Researcher: The target is S-adenosylmethionine decarboxylase, with this sequence: MKNIAPEIFRQRLMVEGFYTITVTREKLDTYLRELAQHLELKIYGDPIIFSPASGMGKEENQGFDAFVPLIDSGISAYVWSAHKFFSIVIYTCKGFDEGKAIAYTKDFFKTTVDVEMMSF

The starting antibody Fv, with its heavy chain (HC) and light chain (LC) each numbered sequentially, is: VH: EVQLVESGGGLVQPGRSLRLSCAASGFTVGDNKMHWVRQAPGKGLEWVSGISVIGSKIDYADSVKGRFTISRDNAKNSLYLQMNSLRAEDTALYYCAKDAGYDSYTGEFRSYWGQGTLVTVSS VL: DIQMTQSPSSLSASVGDRVTITCRASQSVGNDLNWFQHKPGKAPKLLIYGASNLASGVPSRFSGSGSGTDFTLTISSLQPEDFATYYCQQDADVTIWTFGQGTKLEIK

The two are predicted to dock like this:
């Protein structure tokens, strides 16, 4: 991928994998807040968390689309409850420790195998 | 390899204080959820306290709330339990535990516990 | 507060027997249920996590099942080293653990 704006610092990490826990709105809210704080990234506002079928059944059965705004960009998280699959993207204009991000994510989701990741 | 070593147990009088330590090696305490669990003589396992990765969420069993404080020192890679106003019913073997997880270096999913430190509260 | 109730509290069995131990949560814990083995003088050992996943190094004769409020640990063919106390433990909350009272498995 060409860097068409080399004067603008950007660090981006995608992490995805399969989880064994039950993901709830409350757990995902905690995940986004603690991940940001663990990476020393300041939160700009409360996490925004949506579930497509929140009016018809348990949220943990449908999945979640989530985002926490940071002073320095944001973190998004997507959860497919039927597949027990998660995918997160950390997009910042401030440096962060990718090893900490990966380790925290694996621990939080109690993954059974290693996660897939891409930085760019 | 992962190791947890508890220390600071001993014989103390009721109403006194004691500070337990848990020195960790082979992993970073600050990157993991950590817990204290106790077992009184002839009894089952009782969860005492837990601390989240960044320490933003800390919880205690009702039996110790207000008397015990969990903390950690990431520079020393250590977990602590400050126990105040000790009672006879606090007599137990105290374990330090790392929350279970997948270790990329070993490819194993395990939990890790120390061997415990004994606290005896007696007149 | 979530309470965990195990049944039976104690059990006598012979080598080779199939053993089942049950655990009931006072409210749904989803899949967030673990099983531990505890022998005197040793640290607790994780057997099963997330209701049904076998921890590393645990023999395949151990299995877990259930979701929500009702869970079962099964030992398909009891071995001499399996005589111990077994605990279920919920971790549905981020920092809170709750153990069942334990099931002591004794040699008959």

Modeller: All structures and binding changes here are computed predictions, not experimental observations.

Researcher: The first mutant is HC Lys33Arg + Tyr105Glu + Phe109Leu. Lys33 in CDR-H1 grazes target Phe108. In CDR-H3, Tyr105 has no lasting contact and Phe109 rests against target Lys110. What happens?

Modeller: Predicted affinity rises, making this the current lead. HC Arg33 forms a salt bridge with target Glu34, though it also nears the positive Lys110. HC Glu105 and Leu109 make no stable contact, while HC Tyr102 gains a hydrogen bond to the target's Thr111 backbone. No single mutation can take the credit.

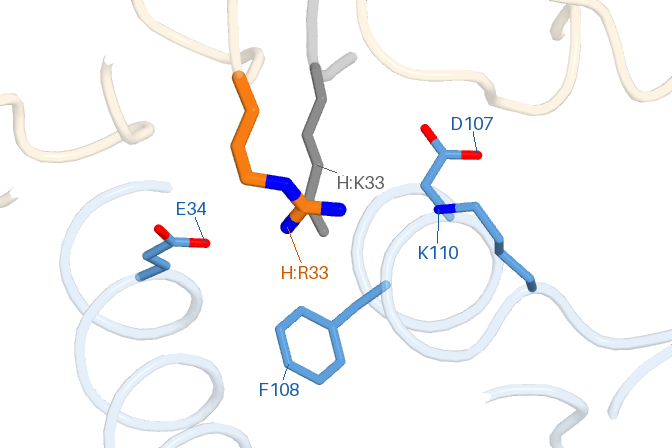
HC Lys33Arg, old side chain gray and new orange, with target Glu34, Asp107, Phe108 and Lys110 in blue. Each close-up shows one of several predicted models, with close polar atoms joined by dashes; a bond that most other predictions lack is treated as absent in the text.

Researcher: What about LC Asp32Trp in CDR-L1? The aspartate lies against target Thr22, hydrogen-bonds to its backbone and pairs with target Lys27.

Modeller: It scores far below the lead, and the model cannot place the antibody reliably. A bulky, neutral ring probably cannot replace that compact, charged anchor.

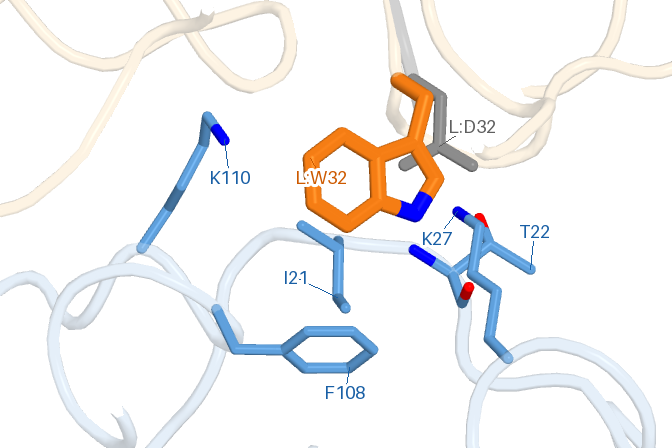
LC Asp32Trp overlaid on the lead's pose, near target Ile21, Thr22 and Lys27.

Researcher: Take HC Arg33Pro + Tyr102Glu with LC Gly50Glu. Arg33 pairs with target Glu34, and Gly50 in CDR-L2 brushes target Thr20. Tyr102 lies along target Lys106 and Lys110 and hydrogen-bonds to Asp107 and Thr111.

Modeller: By the model, this is much less likely to bind, and no dependable pose emerges. Lost packing, a constrained proline backbone or crowding at LC position 50 could each contribute.

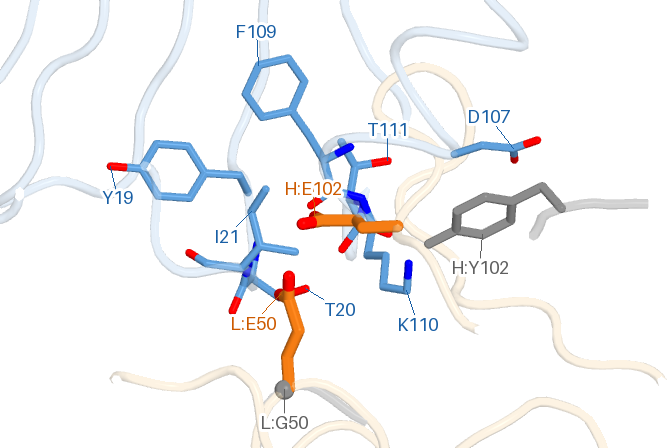
HC Tyr102Glu and LC Gly50Glu overlaid on the lead's pose, near target Thr20, Asp107, Lys110 and Thr111.

Researcher: And HC Gly101Ser, where CDR-H3 just reaches target Asp107?

Modeller: The prediction is about level, so the lead stays. Serine makes the same glancing contact, apparently fitting without adding anything.

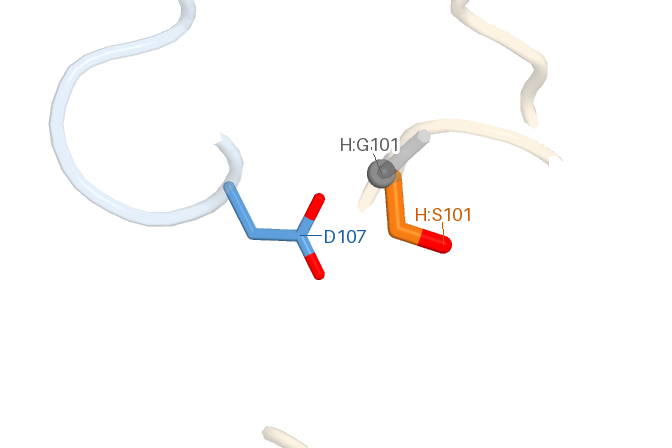
HC Gly101Ser beside target Asp107.

Researcher: HC Arg33Lys restores the original residue, replacing an arginine that pairs with target Glu34 and sits near Lys110. How does it compare?

Modeller: Predicted affinity hardly moves, and arginine stays. Lysine has no persistent contact, but HC Ser52 now hydrogen-bonds to target Glu34, and HC Val53 and Ile54 shift their packing. The salt bridge seems dispensable, so it probably doesn't explain the first mutant's gain.

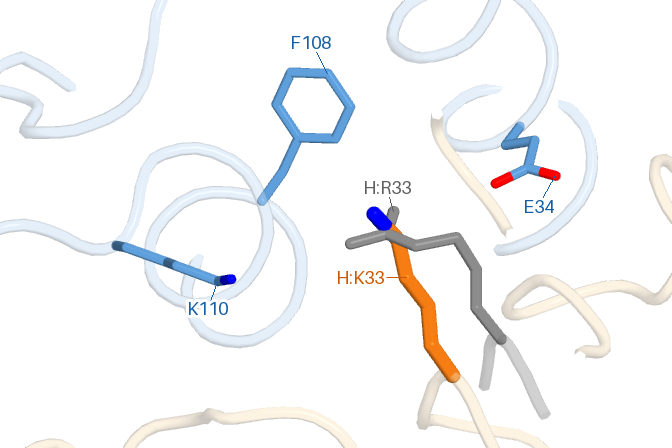
HC Arg33Lys with target Glu34, Phe108 and Lys110.

Researcher: Consider HC Ser52Gly + Asp99Asn + Tyr102Asp. Ser52 in CDR-H2 skims target Glu34, Asp99 in CDR-H3 has no regular partner, and Tyr102 contacts target Lys106, Asp107, Lys110 and Thr111.

Modeller: It comes out far behind in the prediction, without a trustworthy pose. Losing the ring is a plausible cause, but the other mutations may matter too.

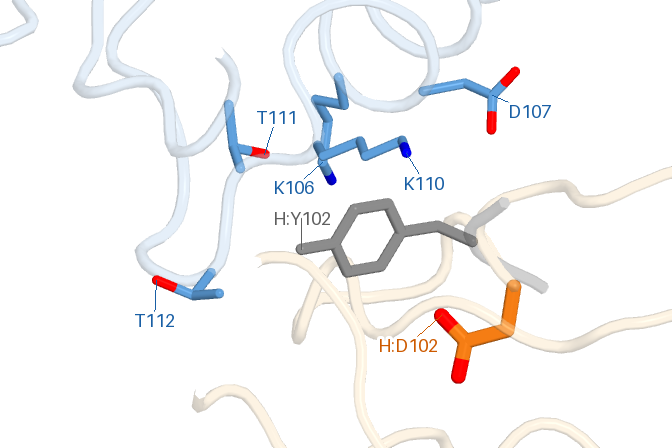
HC Tyr102Asp with target Lys106, Asp107, Lys110, Thr111 and Thr112.

Researcher: What does HC Tyr102Asp do alone, replacing the residue that makes those four contacts?

Modeller: Predicted affinity falls, though less steeply. Aspartate forms a salt bridge with target Lys106 but loses the tyrosine's packing and hydrogen bonds, and LC Tyr49 leaves target Lys110. Lysines have long hydrocarbon stems, and covering them may be worth more here than pairing with one charged tip.

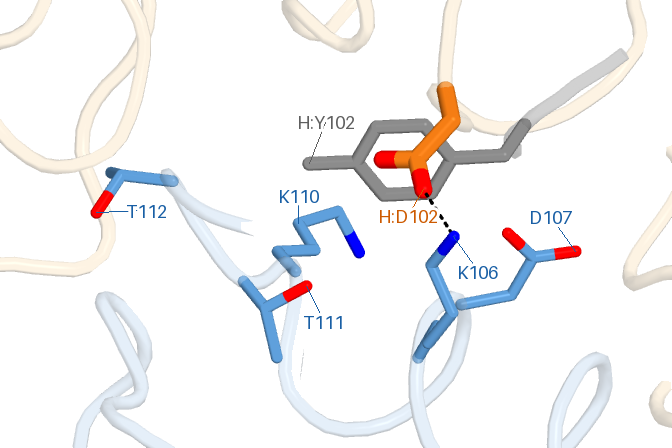
HC Tyr102Asp as a single mutation, near target Lys106, Asp107, Lys110 and Thr111.

Researcher: How about LC Ala92Asp in CDR-L3? The alanine lightly touches target Lys27.

Modeller: That scores well below the lead, with no reliable placement. The contacts don't explain it, although a second carboxylate near Lys27 might repel LC Asp32.

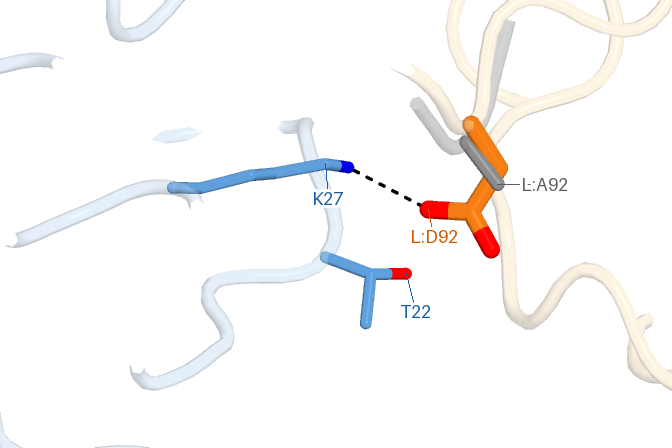
LC Ala92Asp with target Thr22 and Lys27.

Researcher: Now HC Tyr102Leu with LC Asn31Phe + Tyr49Asn. Tyr102 spans the target's Lys106 to Thr111 stretch, Asn31 in CDR-L1 bonds through its backbone to target Thr22, and framework Tyr49 leans on target Thr20 and Lys110.

Modeller: The model finds it far less likely to bind and leaves its position uncertain. Removing two contacting rings may cost too much packing, but the three effects cannot be separated.

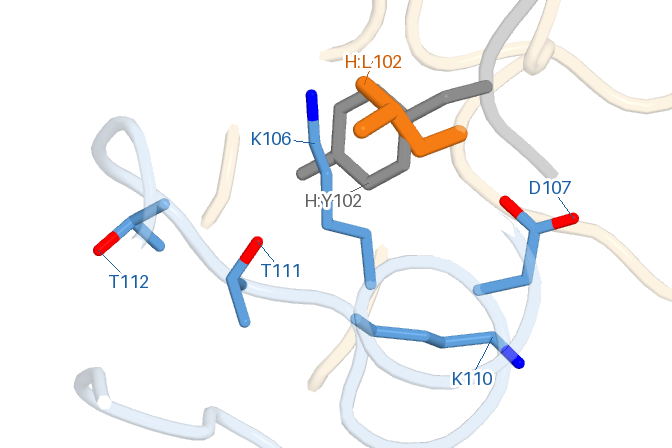
HC Tyr102Leu overlaid on the lead's pose, near target Lys106, Asp107, Lys110 and Thr111.

Researcher: And HC Tyr102Met, at that same site against target Lys106, Asp107, Lys110 and Thr111?

Modeller: It comes out behind in the prediction. Methionine keeps the Lys106 packing and the backbone bond to Asp107, but misses Lys110 and Thr111. A flexible, greasy chain seems only a partial substitute for a broad ring with a hydroxyl.

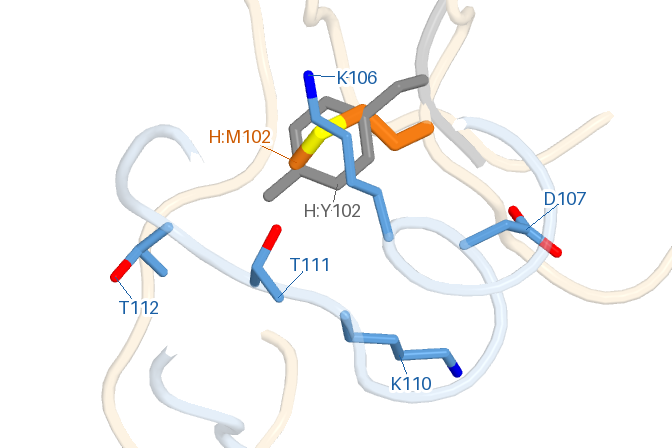
HC Tyr102Met with target Lys106, Asp107, Lys110 and Thr111.

Researcher: LC Asn31Glu changes the residue whose backbone bonds to target Thr22. What follows?

Modeller: It scores about even with the lead and isn't kept. The backbone bond survives, and glutamate adds a salt bridge to target Lys84. That pairing may only repay the cost of shedding water.

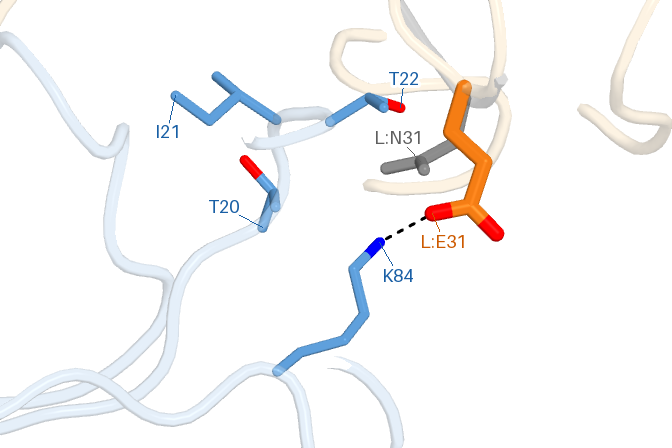
LC Asn31Glu with target Thr20, Ile21, Thr22 and Lys84.

Researcher: What of HC Ile54Ala in CDR-H2? The isoleucine sits against Gln37 on a target helix.

Modeller: This is more likely to bind, by the model, and becomes the current lead. Alanine contacts target Glu34 and Gln37, and its backbone hydrogen-bonds to Gln37. HC Ser52 bonds to Glu34 as HC Arg33 loses its salt bridge, and HC Val53 moves from Glu34 to target His38 and Tyr104. The smaller side chain probably lets the loop settle closer.

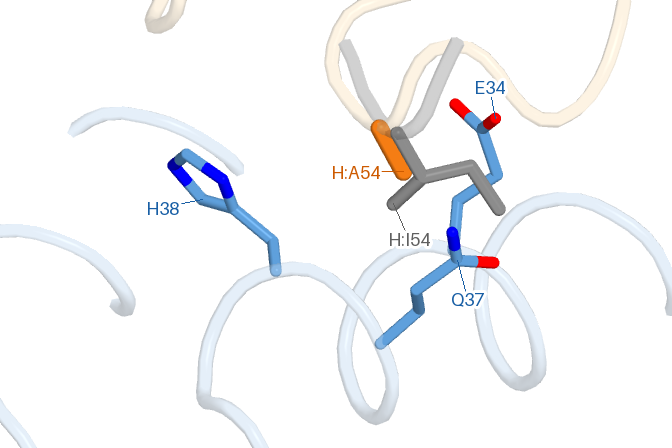
HC Ile54Ala, with the old binder overlaid on the new pose, near target Glu34, Gln37 and His38.

Researcher: And LC Gly50Tyr, where glycine makes faint contact with target Thr20?

Modeller: Predicted affinity drops sharply, and the model settles on no clear pose. Both mutants that enlarge this residue fare badly, suggesting little room or a backbone that needs glycine.

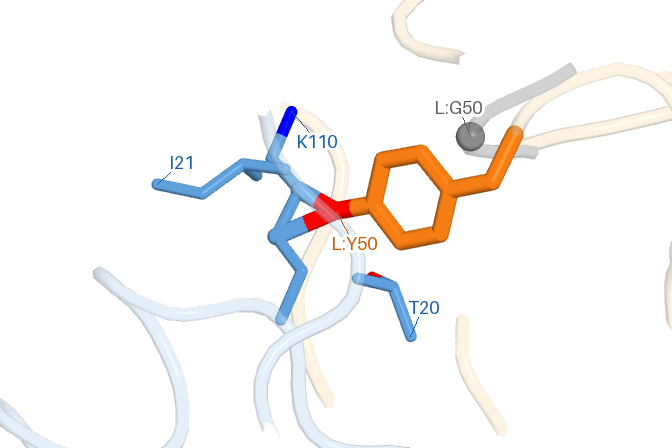
LC Gly50Tyr near target Thr20, Ile21 and Lys110.

Researcher: HC Ala100Leu is in CDR-H3, where alanine scarcely reaches target Lys110. How does it fare?

Modeller: It scores above the current lead and replaces it. Leucine packs against Lys110, while a salt bridge that HC Asp99 makes to that lysine in the preceding lead disappears. Again, covering a lysine's stem seems to outweigh a charge pair.

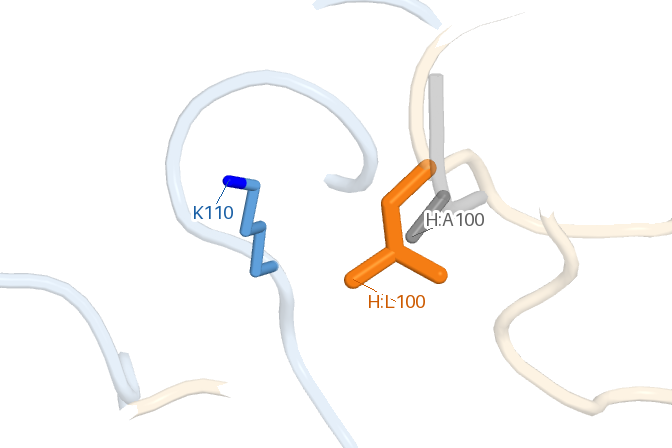
HC Ala100Leu beside target Lys110.

Researcher: What about LC Gly30His in CDR-L1? The glycine grazes target Thr22.

Modeller: Predicted affinity falls. Histidine packs against Thr22, but LC Asn31 and Asp32 each lose a hydrogen bond to that residue. The ring probably nudges the loop out of alignment.

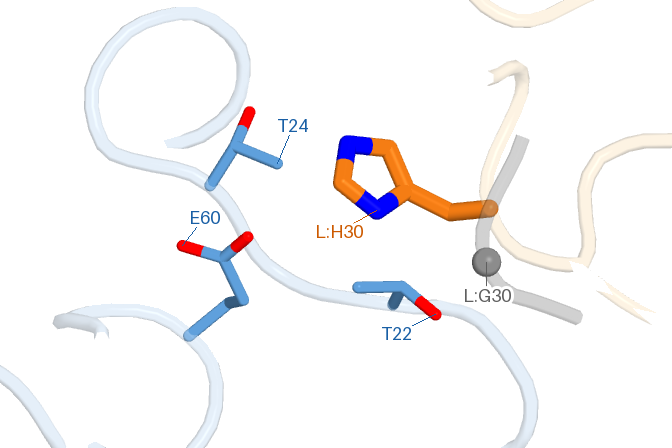
LC Gly30His with target Thr22, Thr24 and Glu60.

Researcher: And HC Ala54Ser? In the current lead, alanine nestles against target Glu34 and Gln37, with backbone bonds to both.

Modeller: It finishes far behind in the prediction. Serine keeps those contacts and adds a hydrogen bond to Glu34, while HC Ser56 loses its backbone bond there. The contacts hardly explain so large a drop, though burying a hydroxyl may be costly.

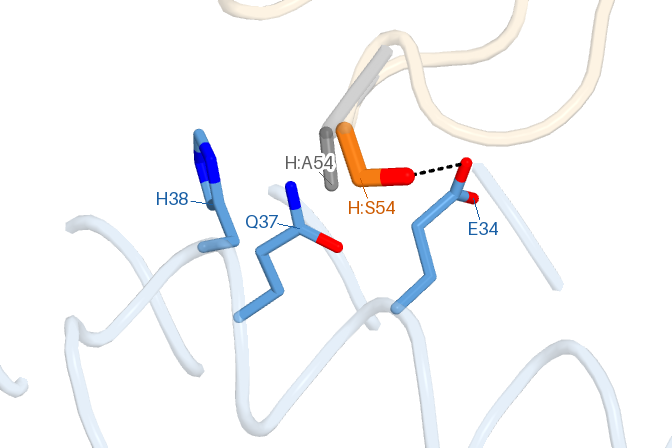
HC Ala54Ser with target Glu34, Gln37 and His38.

Researcher: Take HC Asp31Ser + Leu109Val with LC Val29Ile. Asp31 in CDR-H1 rests on target His38, Leu109 now lies against target Lys110, and Val29 in CDR-L1 brushes target Thr22.

Modeller: The mutant scores far below the lead. HC Ser31 only skims His38, HC Val109 just reaches target Thr112, and LC Ile29 still brushes Thr22. Backbone bonds from HC Ser56 and Tyr102 vanish, as does LC Asp91's salt bridge to Lys110. The shorter HC side chains may loosen the fit, but no mutation is isolated.

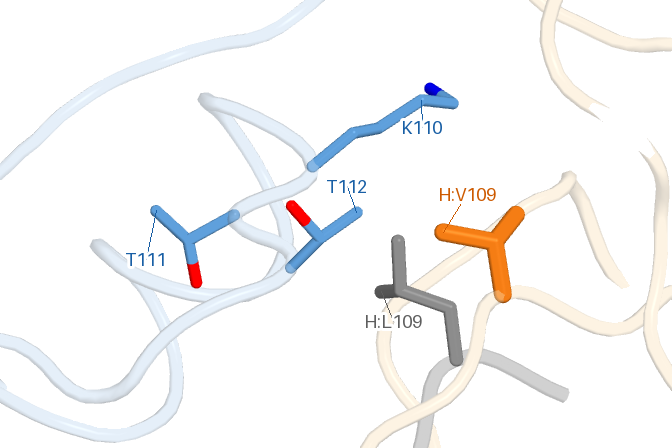
HC Leu109Val with target Lys110, Thr111 and Thr112.

Researcher: Which design is best overall?

Modeller: The one carrying HC Lys33Arg + Ile54Ala + Ala100Leu + Tyr105Glu + Phe109Leu, with the LC unchanged. It scores far above the start, and its interface is confidently predicted.

Its sequence is: VH: EVQLVESGGGLVQPGRSLRLSCAASGFTVGDNRMHWVRQAPGKGLEWVSGISVAGSKIDYADSVKGRFTISRDNAKNSLYLQMNSLRAEDTALYYCAKDLGYDSETGELRSYWGQGTLVTVSS VL: DIQMTQSPSSLSASVGDRVTITCRASQSVGNDLNWFQHKPGKAPKLLIYGASNLASGVPSRFSGSGSGTDFTLTISSLQPEDFATYYCQQDADVTIWTFGQGTKLEIK

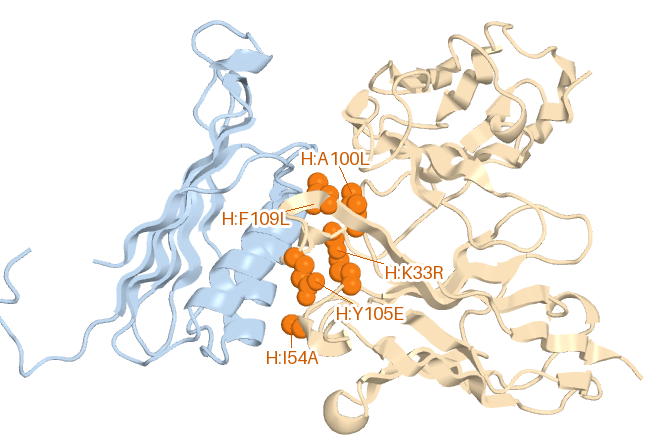
The final complex, target pale blue and binder pale orange, with side chains that differ from the start as orange spheres.

Researcher: So what does this target want from a binder?

Modeller: The predictions favor a close fit at three patches. At the target helix bearing Glu34, Gln37 and His38, they favor a small, nonpolar alanine at HC 54, with HC Asp31 and Val53 packing alongside and HC Ser52 and Ser56 supplying hydrogen bonds. Around target Lys106 and Lys110, they favor tyrosine at HC 102 and leucine at HC 100, accompanied by HC Leu109 and a salt bridge from LC Asp91. At target Thr20, Thr22 and Lys27, they favor keeping LC Asp32 as a charged anchor, with LC Asn31 and Tyr49 nearby.

They argue against bulk at LC 30, 32 and 50, aspartate at LC 92, serine at HC 54, and giving up the ring at HC 102. An extra salt bridge or hydrogen bond does not by itself raise predicted affinity, so judge each by what its neighbors lose.